# Minibinder mutations against a Sporosarcina MarR family regulator

Target, a MarR family winged helix-turn-helix transcriptional regulator from Sporosarcina: MSNNSTKNVLDLMRVHYTALRSLAEQLWGDEKDIPITISEWYILSSIQDGNDTITKICSKYDMSRQAAHKFIKGLEGKGIVSSTLSTERKGKKVISLTELGIDCYTETVVLKNKIDLQISERLGKDNFQRLIDLLDREWI

Starting minibinder, 82 residues: MSEELRRLYERAFRTLERMERGEITPETMEELRDTLRKLALRDRRLIDLLVGVGFMEDAEPERAQEIVSQIREVLSASEALQ

The site lay mainly along the target helix running from E99 to L117, with Q48 and L97 nearby. Binder helix 2 met its acidic end, around E99 and D103, while helix 3 covered the less polar stretch from I102 to V110 and reached K114. All structures and binding effects here were computed and would need experiments to confirm them.

Each mutant was made from the baseline, the best binder up to that point.

## 1. R37K, A40F, F55Q

Binder R37 formed a salt bridge with target D103, A40 grazed target I102, and F55 lay against target V110 and N113. With these mutations, the binder was expected to bind far less tightly. No reliable pose emerged. Crowding at 40 or lost hydrophobic contact at 55 could have been responsible.

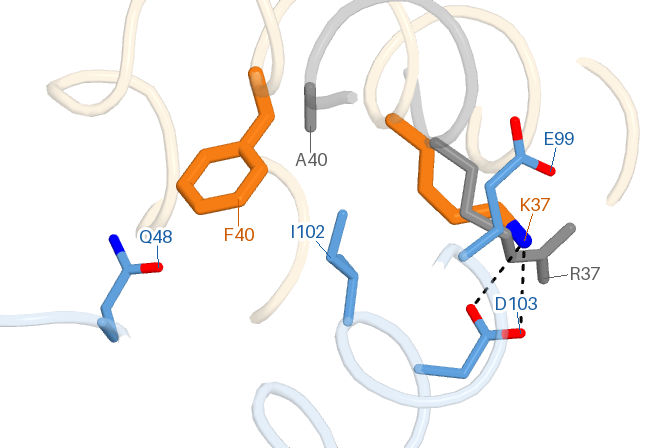
R37K and A40F near target E99, I102 and D103, with old side chains gray, new ones orange and target residues blue. Throughout, dashed lines are the polar contacts of just the one model drawn; the text counts only contacts that most of the models share.

## 2. R37I, D58L

Binder R37 and D58 formed salt bridges with target D103 and K114, respectively. Introducing both mutations left predicted affinity about unchanged, and neither was kept. I37 rested on target E99, L58 brushed V110, and a like-charge approach between binder D34 and target E99 disappeared. The bridges seemed dispensable, or their loss was offset.

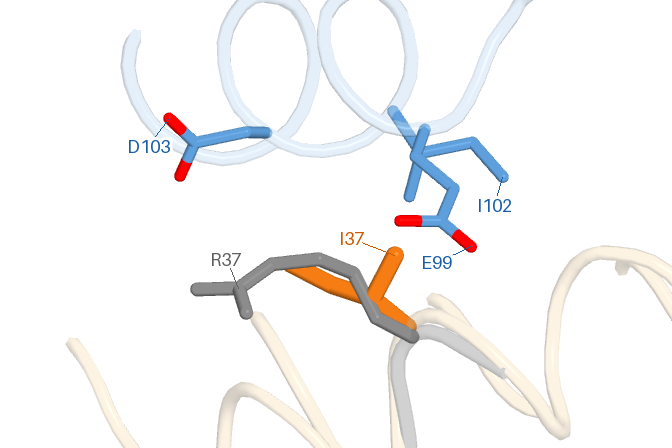
R37I beside target E99, I102 and D103.

## 3. R37F, I47S, F55L

Binder R37 contacted target E99 and D103, I47 sat on target I102 and Y105, and F55 covered target V110 and N113. The predicted effect on binding was strongly negative. The complex could not be modelled with confidence. A small polar serine plausibly left the patch at I102 and Y105 uncovered, though it was not tested alone.

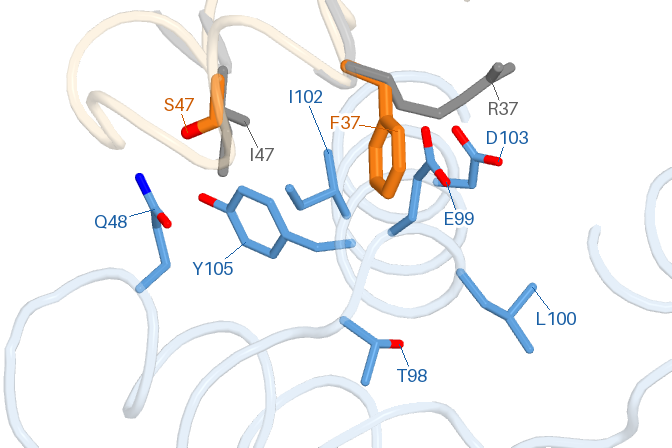
R37F and I47S overlaid on the baseline pose, near target D103, I102 and Y105.

## 4. R44K, L50V, D58L

Binder R44 hydrogen-bonded to target Q48 and L97 and leaned on I102. Binder L50 touched target T106, and D58 paired with target K114. This mutant was predicted to rank above the baseline, and replaced it. K44 kept only its backbone hydrogen bond to Q48, V50 stayed on T106, and L58 packed against K114. Binder L41 also gained target T98. Smaller residues at 44 and 50 may have let the helices settle closer.

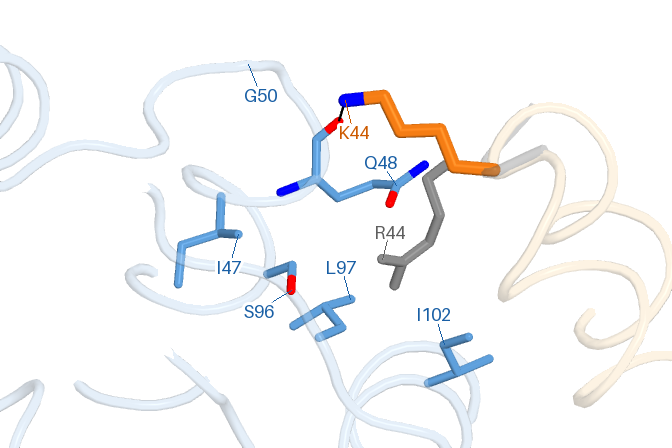
R44K near target Q48, L97 and I102.

## 5. R14E, R37I

Binder R14 had no lasting target contact, while R37 now bridged to both target E99 and D103. With these mutations, the binder was expected to bind more tightly, and both were carried forward. E14 stayed off the interface, and I37 packed against target E99, I102 and D103. Binder R33 took over the D103 bridge, despite nearing target K32, while binder D34 and K38 lost their charge interactions with E99. This handover may have helped, but R37I had brought no gain alongside D58L earlier, so context or R14E probably mattered.

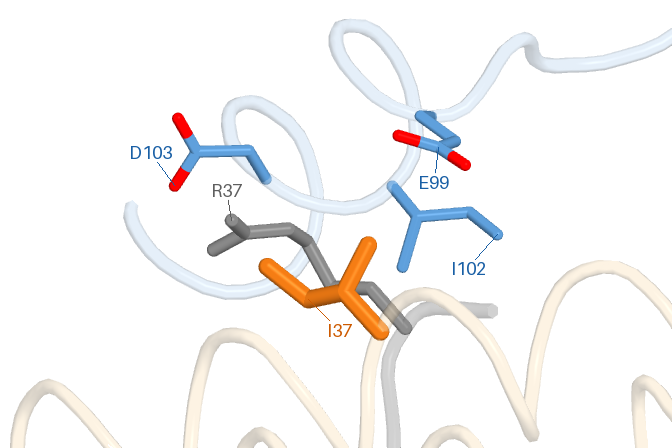
R37I against target E99, I102 and D103.

## 6. A40L, K44L, G54L

Binder A40, K44 and G54 lightly touched target I102, Q48 and V110, respectively. Introducing three leucines sharply decreased predicted affinity. No dependable pose was found. Positions 40 and 54 may have been too close to the target helix to accept larger side chains.

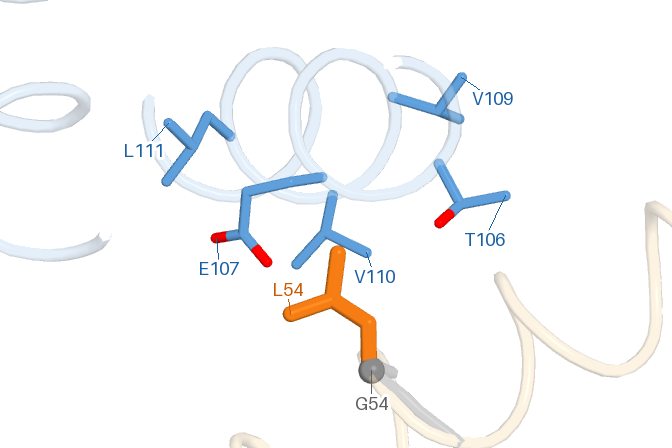
G54L overlaid on the baseline pose, near target T106, V109 and V110.

## 7. K38N, A40M, V50N

Binder K38 rested on target E99, A40 skimmed target I102, and V50 sat on target T106. The computed effect on binding was strongly negative. The binder's placement became uncertain. Methionine may have crowded I102, and polar asparagine may have been a poor replacement for valine against the methyl group of T106.

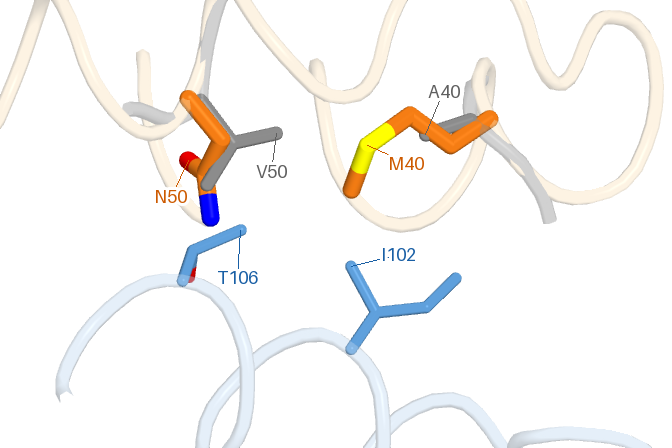
A40M and V50N overlaid on the baseline pose, beside target I102 and T106.

## 8. K44A, F55A

Binder K44 only brushed target Q48, whereas F55 packed against target V110 and N113. The double mutant was predicted to rank far below the baseline. It had no trustworthy pose. Removing the large hydrophobic side chain at 55 was a likely cause, though losing the lysine may have contributed.

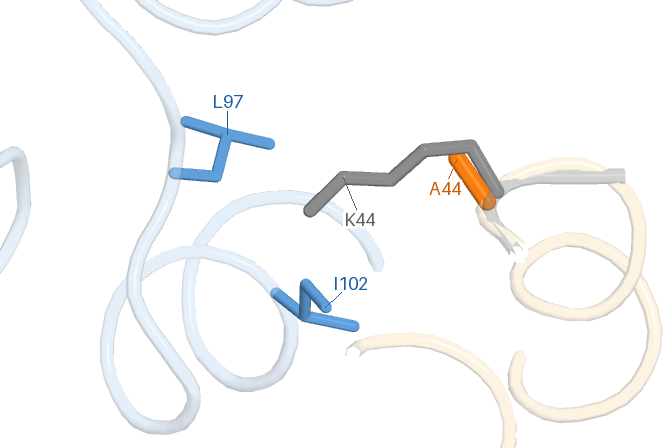
K44A overlaid on the baseline pose, near target L97 and I102.

## 9. I37R, I47A

Binder I37 lay across target E99, I102 and D103, and I47 covered target I102 and Y105. With these mutations, the binder was expected to bind less tightly. R37 regained bridges to E99 and D103, and binder K38 bridged to E99, but binder R33 lost D103. A47 only grazed the target and no longer reached Y105. The extra salt bridges apparently could not make up for reduced hydrophobic packing.

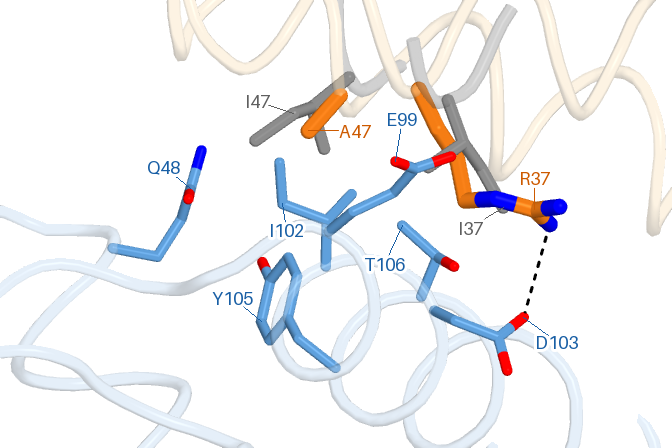
I37R and I47A near target E99, I102, D103 and Y105.

## 10. L41I, F55L

Binder L41 contacted target T98 and I102, and F55 contacted target V110 and N113. Introducing the pair increased predicted affinity, giving a new baseline. I41 added target E99, L55 kept both partners, and binder L58 gained target N113 and L117. The smaller leucine perhaps let the end of helix 3 approach more closely. F55L was also in mutant 3, which suggests that the loss there came from its companions or the earlier background.

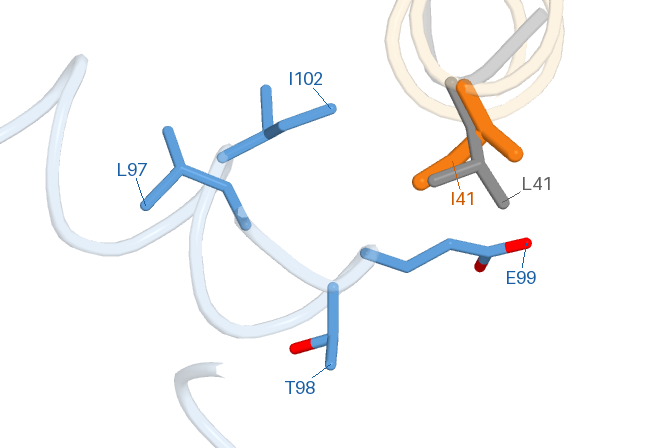
L41I beside target T98, E99 and I102.

## 11. R33P, V50A

Binder R33 bridged to target D103 near target K32, and V50 packed against target T106. The predicted effect on binding was strongly negative. P33 made no lasting contact, A50 scarcely reached T106, and binder I41 lost target T98. Besides removing the salt bridge, proline probably disturbed helix 2, since it lacks a backbone NH.

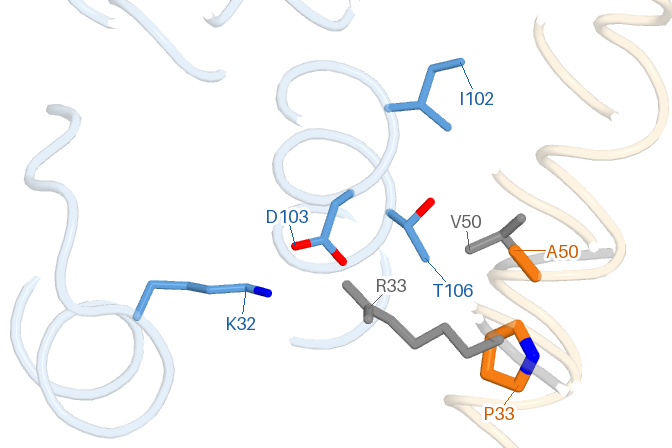
R33P and V50A near target K32, D103 and T106.

## 12. I37R, V51Y

Binder I37 touched target E99, I102 and D103, while V51 sat between target T106 and V109. This mutant was predicted to rank far below the baseline. The pose shifted: R37 bridged to target D103 and E107, binder R33 moved from D103 to V110, and Y51 kept only V109. Tyrosine was probably too bulky for the valine's place, as I37R had caused no such shift in mutant 9.

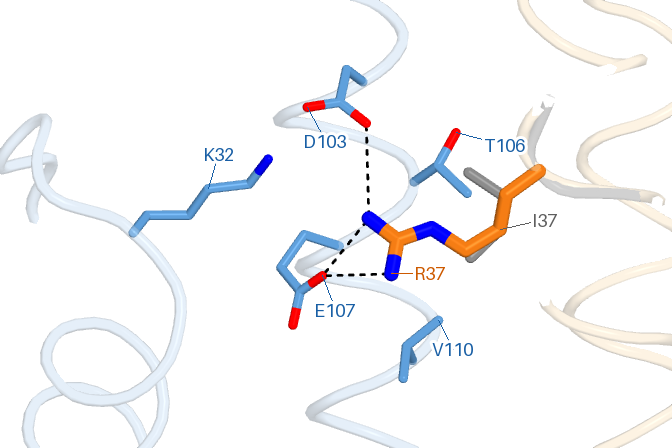
I37R near target K32, D103 and E107, with the baseline binder overlaid on the new pose.

## 13. M29R

Binder M29, in helix 2, had no persistent target contact. With M29R, the binder was expected to bind more tightly, and this became the baseline. R29 made no persistent contact either, so the contacts did not explain the gain.

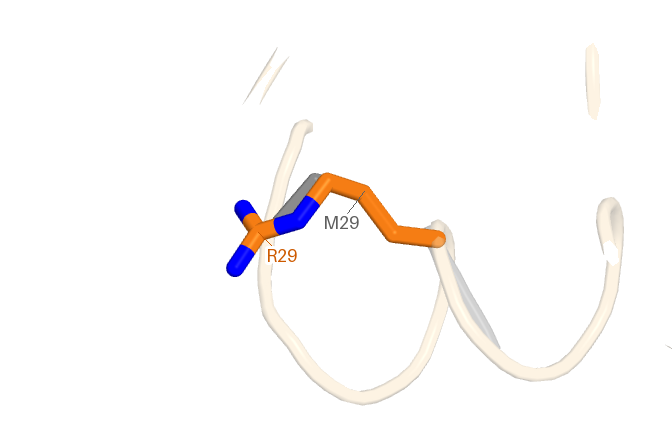
M29R, with no target residue close enough to draw.

## 14. K44L

Binder K44 made slight contact with target Q48. Introducing K44L decreased predicted affinity. L44 only skimmed target Q48 and I102. This position at the interface edge probably offered too little burial to reward a hydrophobic side chain.

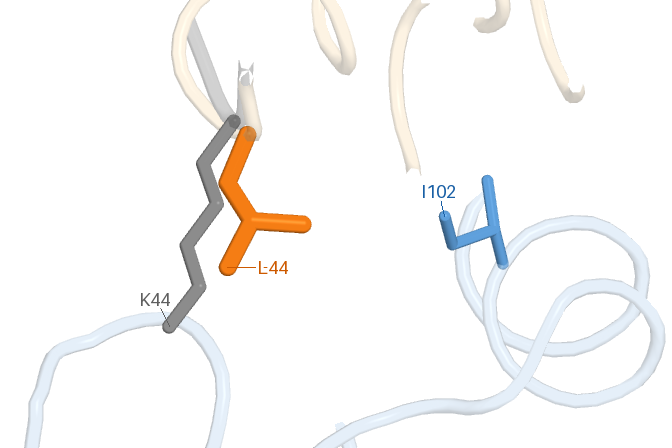
K44L near target I102.

## 15. K38D, V50I

Binder K38 grazed target E99, and V50 rested on target T106. The computed effect on binding was negative. D38 put a negative charge near E99, I50 still touched T106, and binder I37 lost target I102. Charge repulsion or the extra bulk at 50 could have eased the binder away.

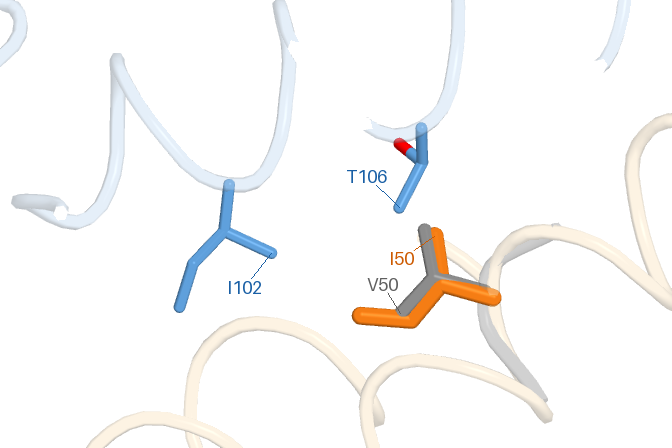
V50I beside target I102 and T106.

## 16. I37L, I41S

Binder I37 and I41 both packed against target E99 and I102, with I37 also reaching D103 and I41 reaching T98. The mutant was predicted to rank below the baseline. L37 lost E99, S41 kept only E99, and binder R33 stopped packing against D103. Serine was probably too small and polar to cover I102.

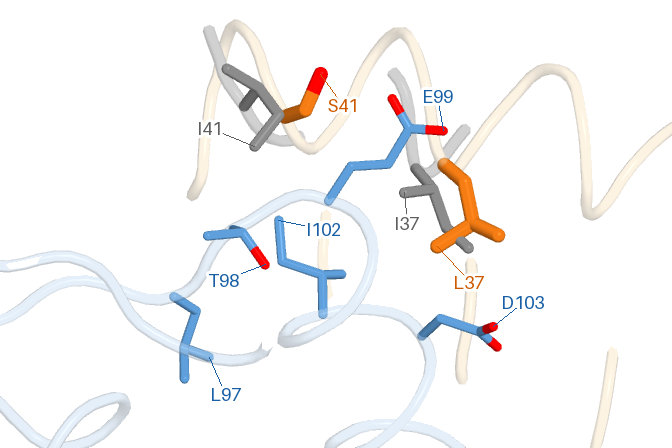
I37L and I41S near target T98, E99, I102 and D103.

## 17. I41H, G54V

Binder I41 touched target T98, E99 and I102, and G54 lay just off target V110. With these mutations, the binder was expected to bind far less tightly. H41 lost I102, while V54 pressed against target T106 and V110. Those added contacts may have reflected crowding, and histidine was probably a poorer hydrophobic partner than isoleucine.

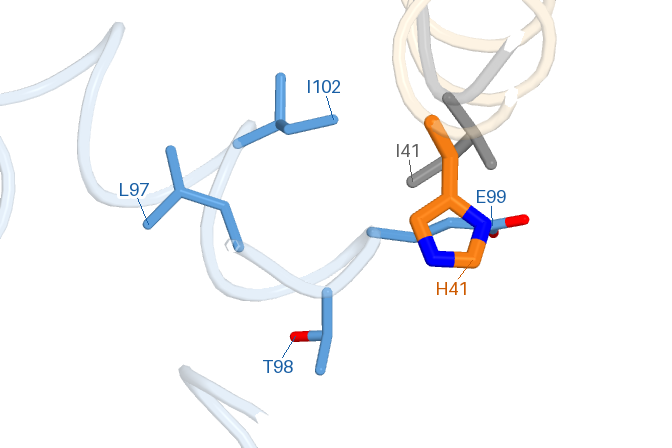
I41H beside target T98, E99 and I102.

## 18. R7E, D34Q, Q65M

Binder R7, D34 and Q65 had no regular contact with the target. Introducing these mutations left predicted affinity about the same, and the baseline stayed. The new residues also remained off the interface, which probably explained the tolerance. Binder K38 gained a salt bridge to target E99 without evident benefit.

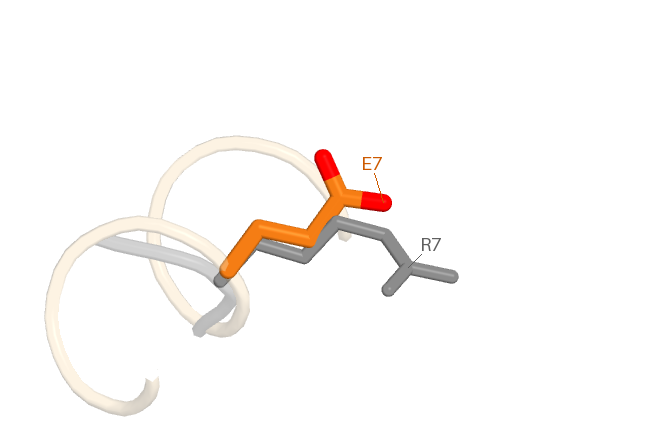
R7E, with no target residue near enough to show.

## 19. I37L, K44R

Binder I37 spanned target E99, I102 and D103, and K44 brushed target Q48. The predicted effect on binding was negative. R44 hydrogen-bonded to the backbone of target L97 and touched I102, but L37 again lost E99, and binder R33 again stopped packing against D103. Isoleucine's shape seemed to suit position 37 better, although I37L was never tested alone.

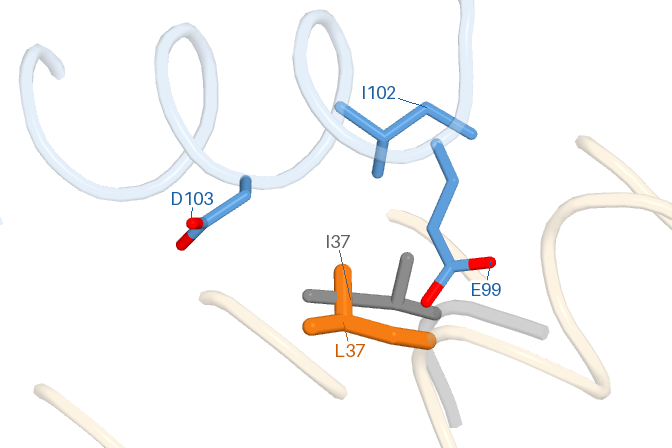
I37L near target E99, I102 and D103.

## Best design and what the target favors

The best design was mutant 13, carrying R14E, M29R, R37I, L41I, R44K, L50V, F55L and D58L. It had a confidently modelled interface and was predicted to bind far better than the start.

Final sequence: MSEELRRLYERAFETLERMERGEITPETREELRDTLIKLAIRDKRLIDLVVGVGLMELAEPERAQEIVSQIREVLSASEALQ

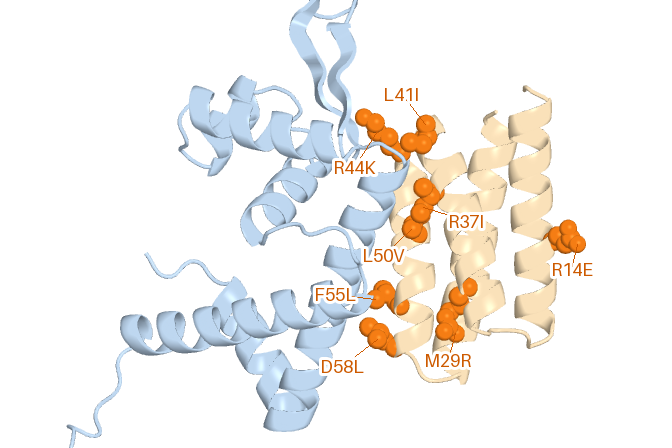
The final complex, with the target pale blue, the binder pale orange and side chains that differ from the start as orange spheres.

The predictions favored a strip of aliphatic side chains along the target helix, though most mutations were tested only in combination. Binder I37, I41 and I47 surrounded target I102, with I47 also reaching Y105. Binder V50 and V51 covered target T106 and V109, and L55 and L58 extended the strip over V110, N113, K114 and L117. Binder R33 supplied a salt bridge to target D103. At the edge, lysine was preferred over leucine at binder position 44.

Predicted binding fell in mutants that enlarged binder A40, V51 or G54, replaced V50 with alanine, asparagine or isoleucine, or put small or polar residues at 41, 47 or 55. Proline at 33 and an acidic residue at 38, near target E99, also accompanied losses. Overall, the models favored well-sized hydrophobic side chains over additional salt bridges.